Minibinder variants against a bacterial DUF2384 domain-containing protein

A methionine lay in the middle of the site on this bacterial DUF2384 domain-containing protein, part of a largely nonpolar helical surface bordered by arginines and lysines. The structures and binding outcomes described here all came from computation, and none was measured.

Target sequence: MELRARRKKQPASIPAVEPERRRDPKIRRQMSGPAIRTYFNVAEKWGLTVEEQRALLGWPPESTYYKYKAGQVGTLSYDMLMRISLVLGIYKNLHILYPEEALADGWVRLPNSNPLFGGKPALTLMTEGGMDGLYQVRRLLDARRGGWN

Starting binder sequence: DQEMADAFAAAEDVAEEAKKDEDEPEGRRIAYEADLLAVDIFLFLFDDPEGGEDPEDVRRRLLRRLRRLQRRLRRHKRRVRQ

In the starting design, the binder's second helix set F42, L45 and F46 against that methionine, M31, and continued along target L88, Y91 and H95. Its first helix lay beside target Q30, P34 and T38. Each mutant was compared with its parent, the best design at that point.

The first mutant combined F to M at position 42, F to E at position 46 and D to V at position 47, and ranked far worse. Both binder rings had been nestled between target M31 and the helix bearing S85. M42 reached only target M31 and L81, E46 paired with target R23, and V47 gave up a salt bridge to target R22. The binder shifted, plausibly because so much aromatic packing was gone.

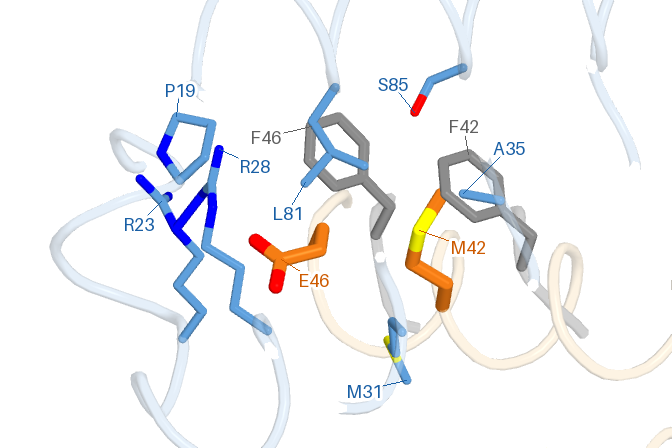
F to E at position 46 and F to M at position 42, with old side chains gray, new ones orange, and target residues including R23, M31 and L81 blue. The close-ups each come from a single predicted structure, whose polar contacts are dashed; the text goes by what most predictions agree on, which may be fewer bonds.

E to W at position 12, F to L at position 42 and D to M at position 48 produced a large predicted loss. In the parent, E12 had made polar bonds to target R37 and T38, F42 had lain among target M31, A35 and L88, and D48 had grazed target P19. The mutant could not be placed reliably, so its contacts offered no explanation.

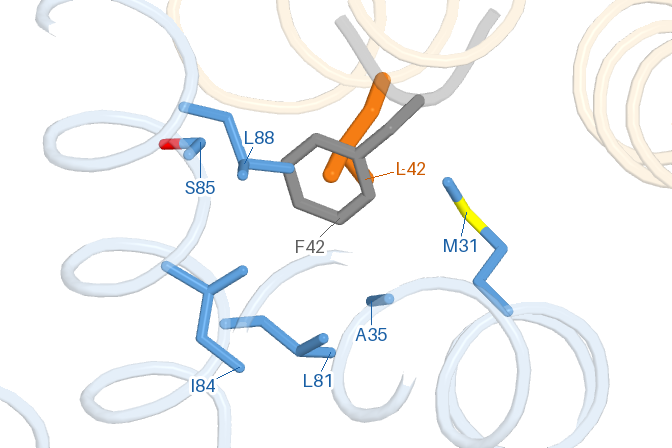
F to L at position 42, with target M31, A35, I84 and L88.

D to W at position 1 left the ranking about the same. The aspartate had only brushed target I27, whereas the tryptophan rested on target R21. A contact at the presumably mobile end of the chain seemed to add little.

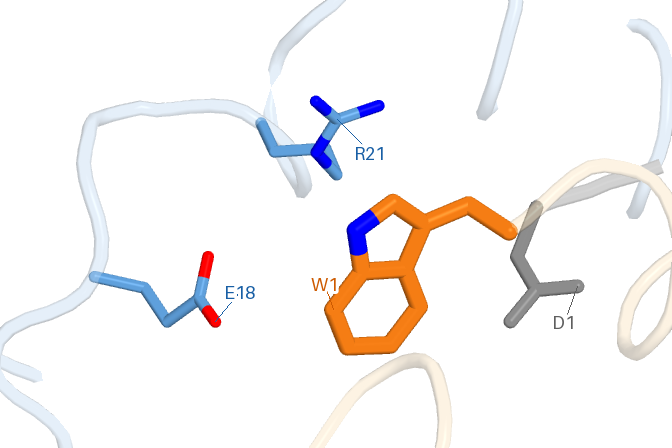
D to W at position 1, with target E18 and R21.

With F to N at position 8, the prediction was essentially unchanged. The ring's packing against target P34, A35 and T38 gave way to hydrogen bonds with R37 and T38, which may have compensated for the nonpolar contact.

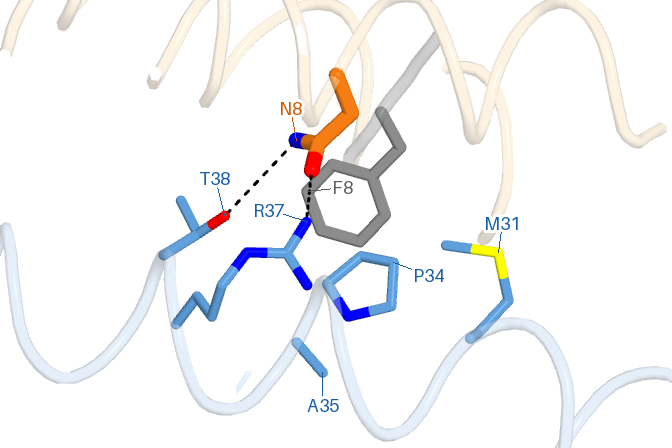
F to N at position 8, with target P34, A35, R37 and T38.

V to W at position 39 was predicted to destabilize the complex severely. Valine had fitted against target L88 and Y91, and with tryptophan no dependable binding arrangement emerged. The indole was probably too large for that space.

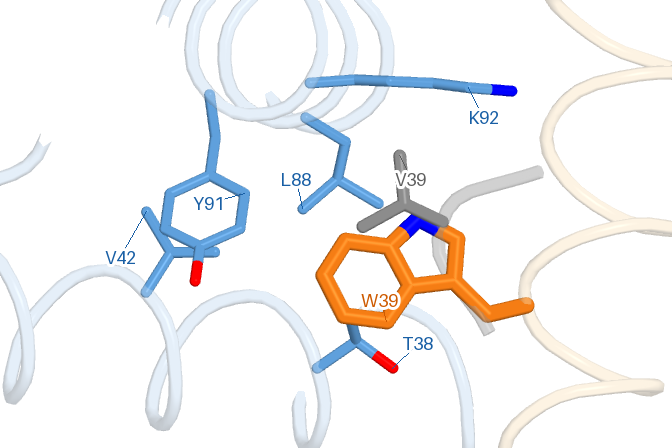
V to W at position 39, with target L88, Y91 and K92.

A mutant carrying V to F at position 39, L to F at position 43 and E to W at position 50 came out far behind, and its placement was uncertain. It enlarged side chains facing target L88 and G89 and removed the acid that had paired with target K92 and R145. Crowding at binder position 39 would agree with the tryptophan result, though the other mutations may have contributed.

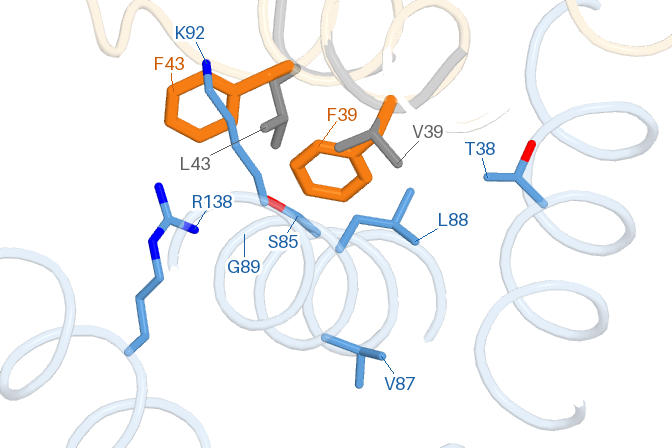
V to F at position 39 and L to F at position 43, overlaid on the parent's pose, with target S85, L88, G89 and K92.

D to W at position 47 ranked level with the parent. A salt bridge to target R22 and a hydrogen bond to S85 were exchanged for packing against target I14, P15 and M82 and a backbone hydrogen bond to R21. Binder D48 also paired with target R21, and the gains apparently balanced the losses.

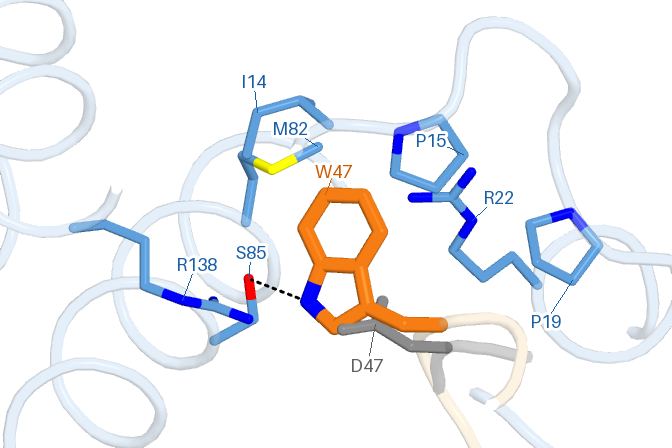
D to W at position 47, with target I14, P15, R22 and M82.

After A to L at position 5, the modelled interaction became much stronger. Alanine had touched only target Q30, while leucine extended to M31 as well. The longer side chain probably helped bury that methionine, joining the binder's first helix to the nonpolar cluster formed by its second. Binder E12 meanwhile traded its salt bridge with target R37 for a hydrogen bond to N41. This mutant became the parent.

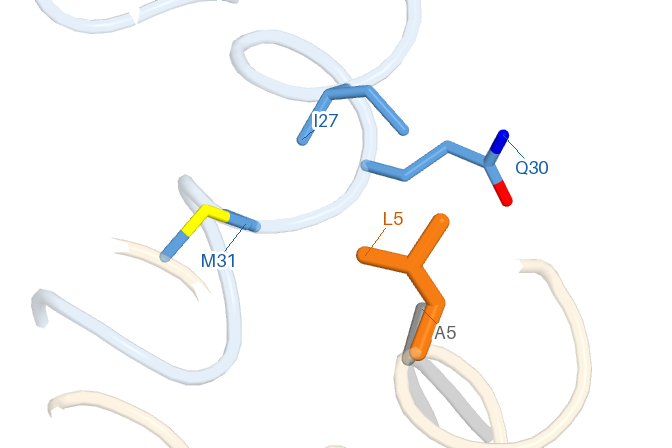
A to L at position 5, with target I27, Q30 and M31.

E to F at position 12 ranked worse. Glutamate had lain along target P34, R37 and T38 and hydrogen bonded to T38 and N41, but phenylalanine met only R37. The rigid ring apparently fitted too poorly to repay the lost bonds.

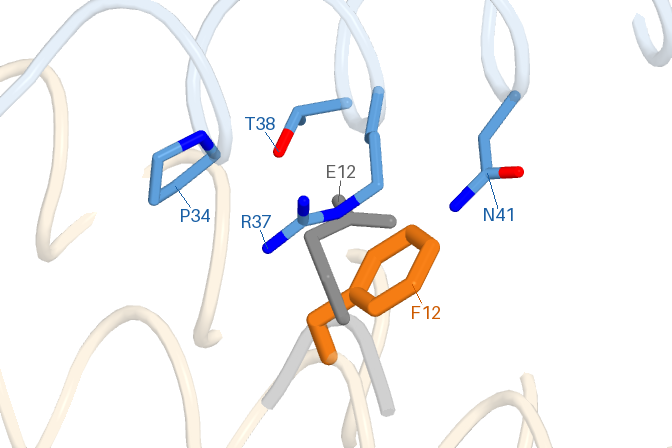
E to F at position 12, with target P34, R37, T38 and N41.

F to N at position 46 gave a predicted loss. The ring had occupied a pocket lined by target R22, M31, Y78, L81, M82 and S85, whose walls the small polar amide scarcely reached. This single mutation suggested that the pocket needed nonpolar bulk.

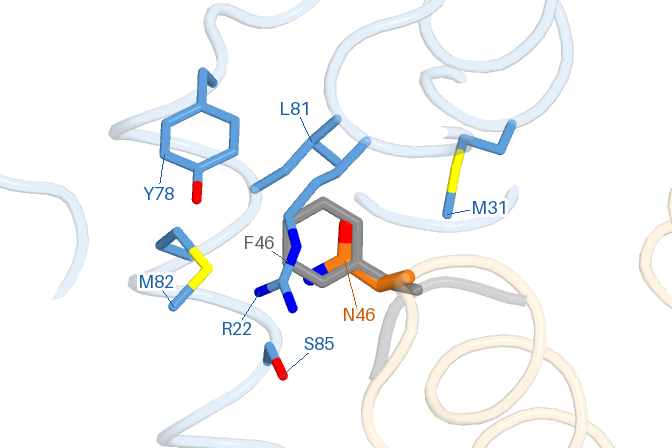
F to N at position 46, with target M31, Y78, L81 and M82.

Together, Q to L at position 2, L to K at position 45 and D to E at position 47 made no appreciable difference to the ranking. L2 lost the hydrogen bond to target Q30, while K45 still leaned on target M31, presumably through its hydrocarbon stem. E47 kept the salt bridges to target R22 and R138 and added hydrogen bonds to R21 and S85. The binder also shifted, with no net predicted benefit.

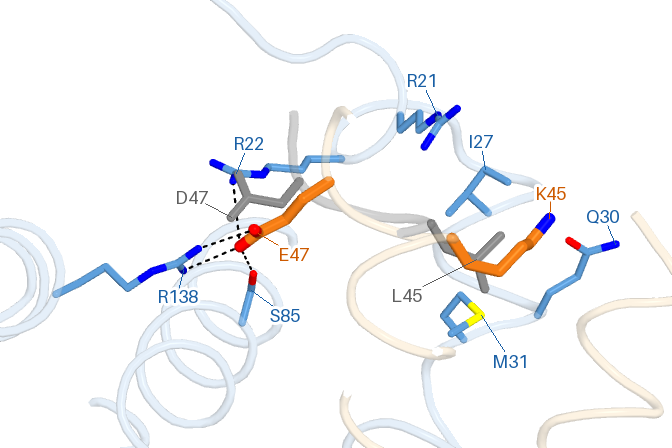
D to E at position 47 and L to K at position 45, with target R22, M31, S85 and R138.

E to I at position 12, D to L at position 35 and D to E at position 47 came out ahead in the prediction. I12 preserved the packing against target P34, R37 and T38, while binder E16 made polar bonds to target R37 and N41. L35 replaced a hydrogen bond and a salt bridge with packing against target N41, V42, K45 and Y91. E47 rested on target S85 and paired with R138, but no longer R22. Broader nonpolar coverage was a plausible cause, although no mutation was tested alone. All three were carried forward in the new parent.

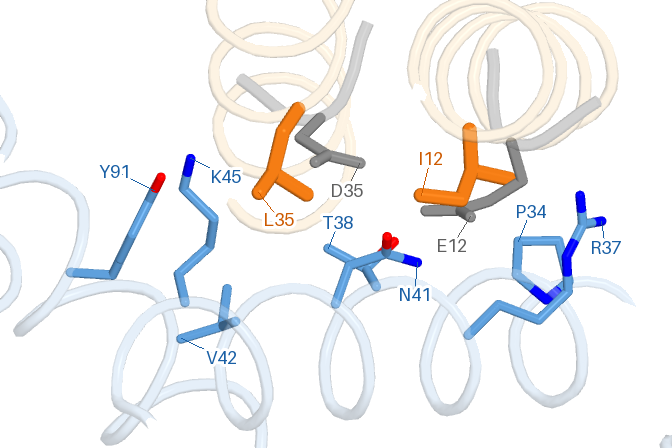
E to I at position 12 and D to L at position 35, with target P34, T38, V42 and Y91.

The ranking held steady with F to L at position 8, V to I at position 39 and D to G at position 48. L8 kept target P34 and touched M31 instead of A35, I39 reached target Y91 as well as L88, and G48 dropped the salt bridge to target R22. Binder position 39 thus seemed to have room for one extra carbon.

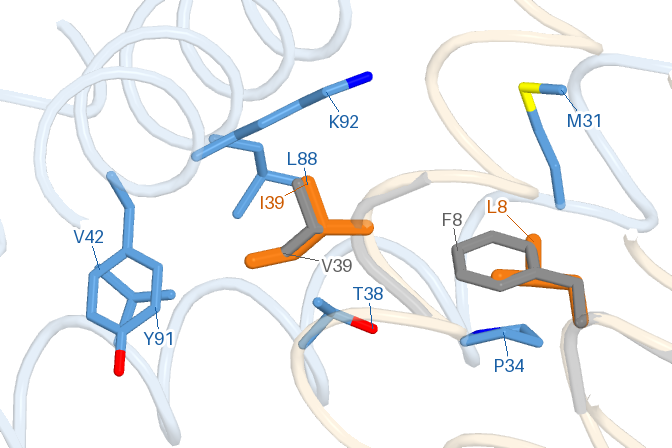
V to I at position 39 and F to L at position 8, with target M31, P34, L88 and Y91.

A to L at position 9, I to Q at position 12 and E to Q at position 47 weakened the modelled interaction. L9 gained packing against target P34, while Q12 let go of that proline and hydrogen bonded to target T38. Neutral Q47 could not keep the salt bridge to target R138, and binder D13, E16 and K19 lost polar bonds to target R37 or N41. The cost could not be assigned to one mutation.

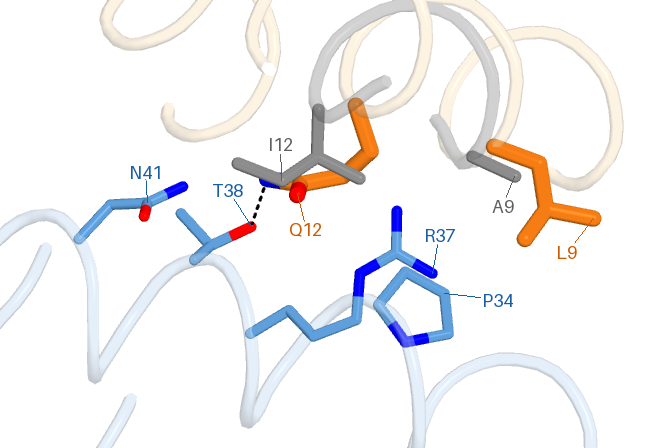
I to Q at position 12 and A to L at position 9, with target P34, R37, T38 and N41.

E to T at position 16, Y to H at position 32 and E to T at position 50 brought neither a predicted gain nor a loss. T16 held target R37 by a hydrogen bond in place of a salt bridge, H32 stayed against target H95 and E101, and T50 lost touch with target R145. The salt bridges at these edges appeared dispensable.

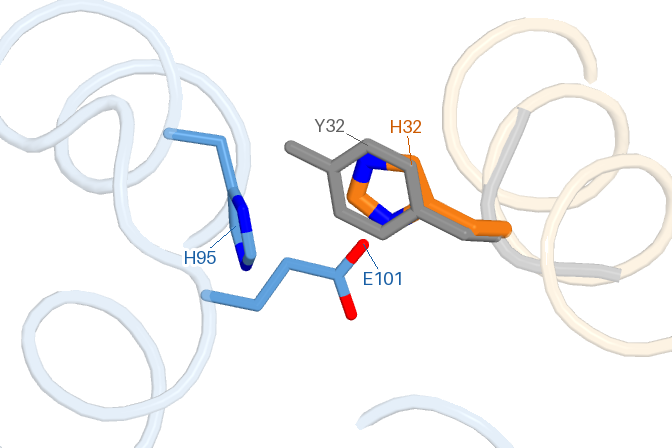
Y to H at position 32, with target H95 and E101.

Combining I to H at position 12, K to H at position 19 and F to I at position 42 was predicted to destabilize the complex greatly. H12 retained only target R37, and H19 lost the lysine's bonds to target N41 and E44. I42 touched target P34, A35 and L88 but no longer M31, L81, I84 or S85. The shorter side chain probably left that pocket underfilled, though the first helix lost contacts too.

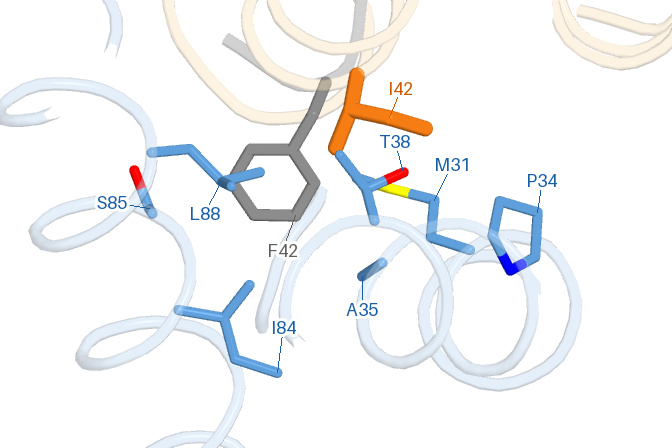
F to I at position 42, with target M31, A35, I84 and L88.

E to W at position 53 ranked about the same as the parent. Neither side chain made lasting contact with the target from this binder loop, which likely explained the indifference.

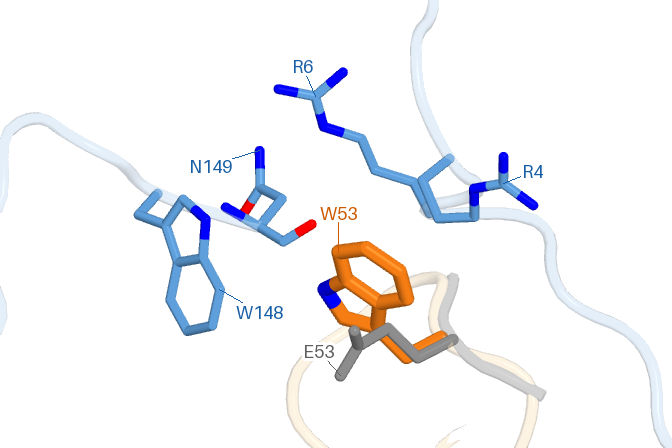
E to W at position 53, with target R4, R6, W148 and N149.

The mutant with L to V at position 43, F to L at position 46 and E to L at position 47 fell behind in the prediction. V43 no longer reached target S85, L46 kept only target M31 from the ring's pocket, and L47 lost the pairing with target R138. As with asparagine, an underfilled pocket at binder position 46 was a likely contributor.

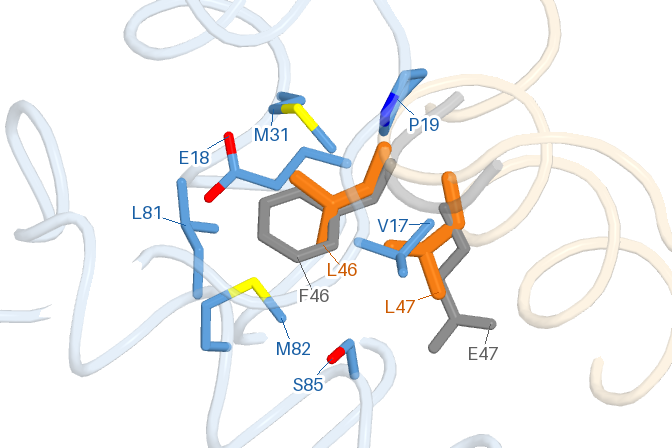
F to L at position 46 and E to L at position 47, with target V17, M31, L81 and S85.

Y to R at position 32 had little effect on the prediction. Arginine preserved the hydrogen bond to target H95 and added a salt bridge to target E101, but gave up tyrosine's packing against the histidine. The exchange seemed roughly even.

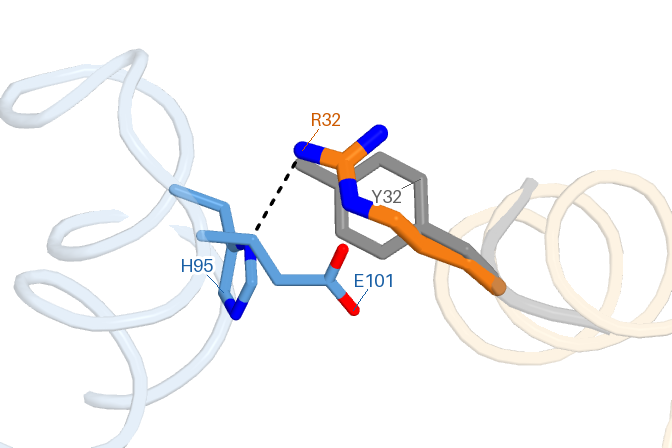
Y to R at position 32, with target H95 and E101.

The best design overall carried A to L at position 5, E to I at position 12, D to L at position 35 and D to E at position 47. It ranked far better than the start, and its interface was predicted with confidence.

Final binder sequence: DQEMLDAFAAAIDVAEEAKKDEDEPEGRRIAYEALLLAVDIFLFLFEDPEGGEDPEDVRRRLLRRLRRLQRRLRRHKRRVRQ

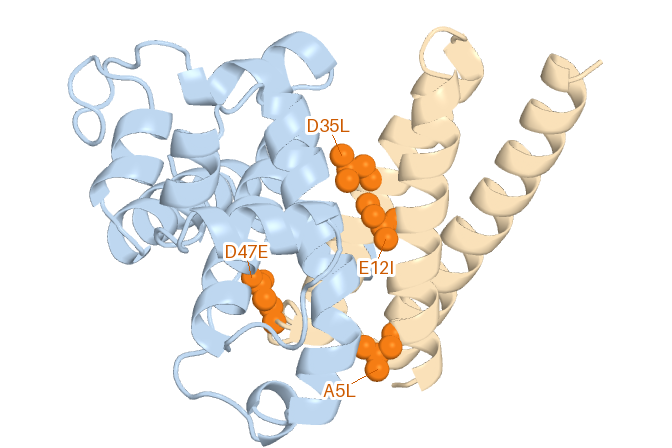
The whole final complex, with the target pale blue, the binder pale orange and the side chains that differ from the start as orange spheres.

The predictions favored a binder that surrounded target M31 with nonpolar side chains. Leucine at binder position 5 gave the clearest predicted gain, and phenylalanine suited the adjoining pockets at positions 42 and 46. The evidence was direct at position 46. At position 42 every replacement ranked far worse, but always alongside other mutations. Farther along the site, the predictions favored a compact valine or isoleucine at binder position 39 against target L88. They also favored, as a set, binder I12 against target P34 and T38, binder L35 against target V42 and Y91, and binder E47 near target R138.

Binder positions 1, 8, 32, 47 and 53 each accepted a quite different side chain with little predicted effect. The changes to avoid were smaller or polar replacements for binder F42 and F46, and aromatic rings at positions 12 and 39, where medium or small branched side chains appeared to fit the target better.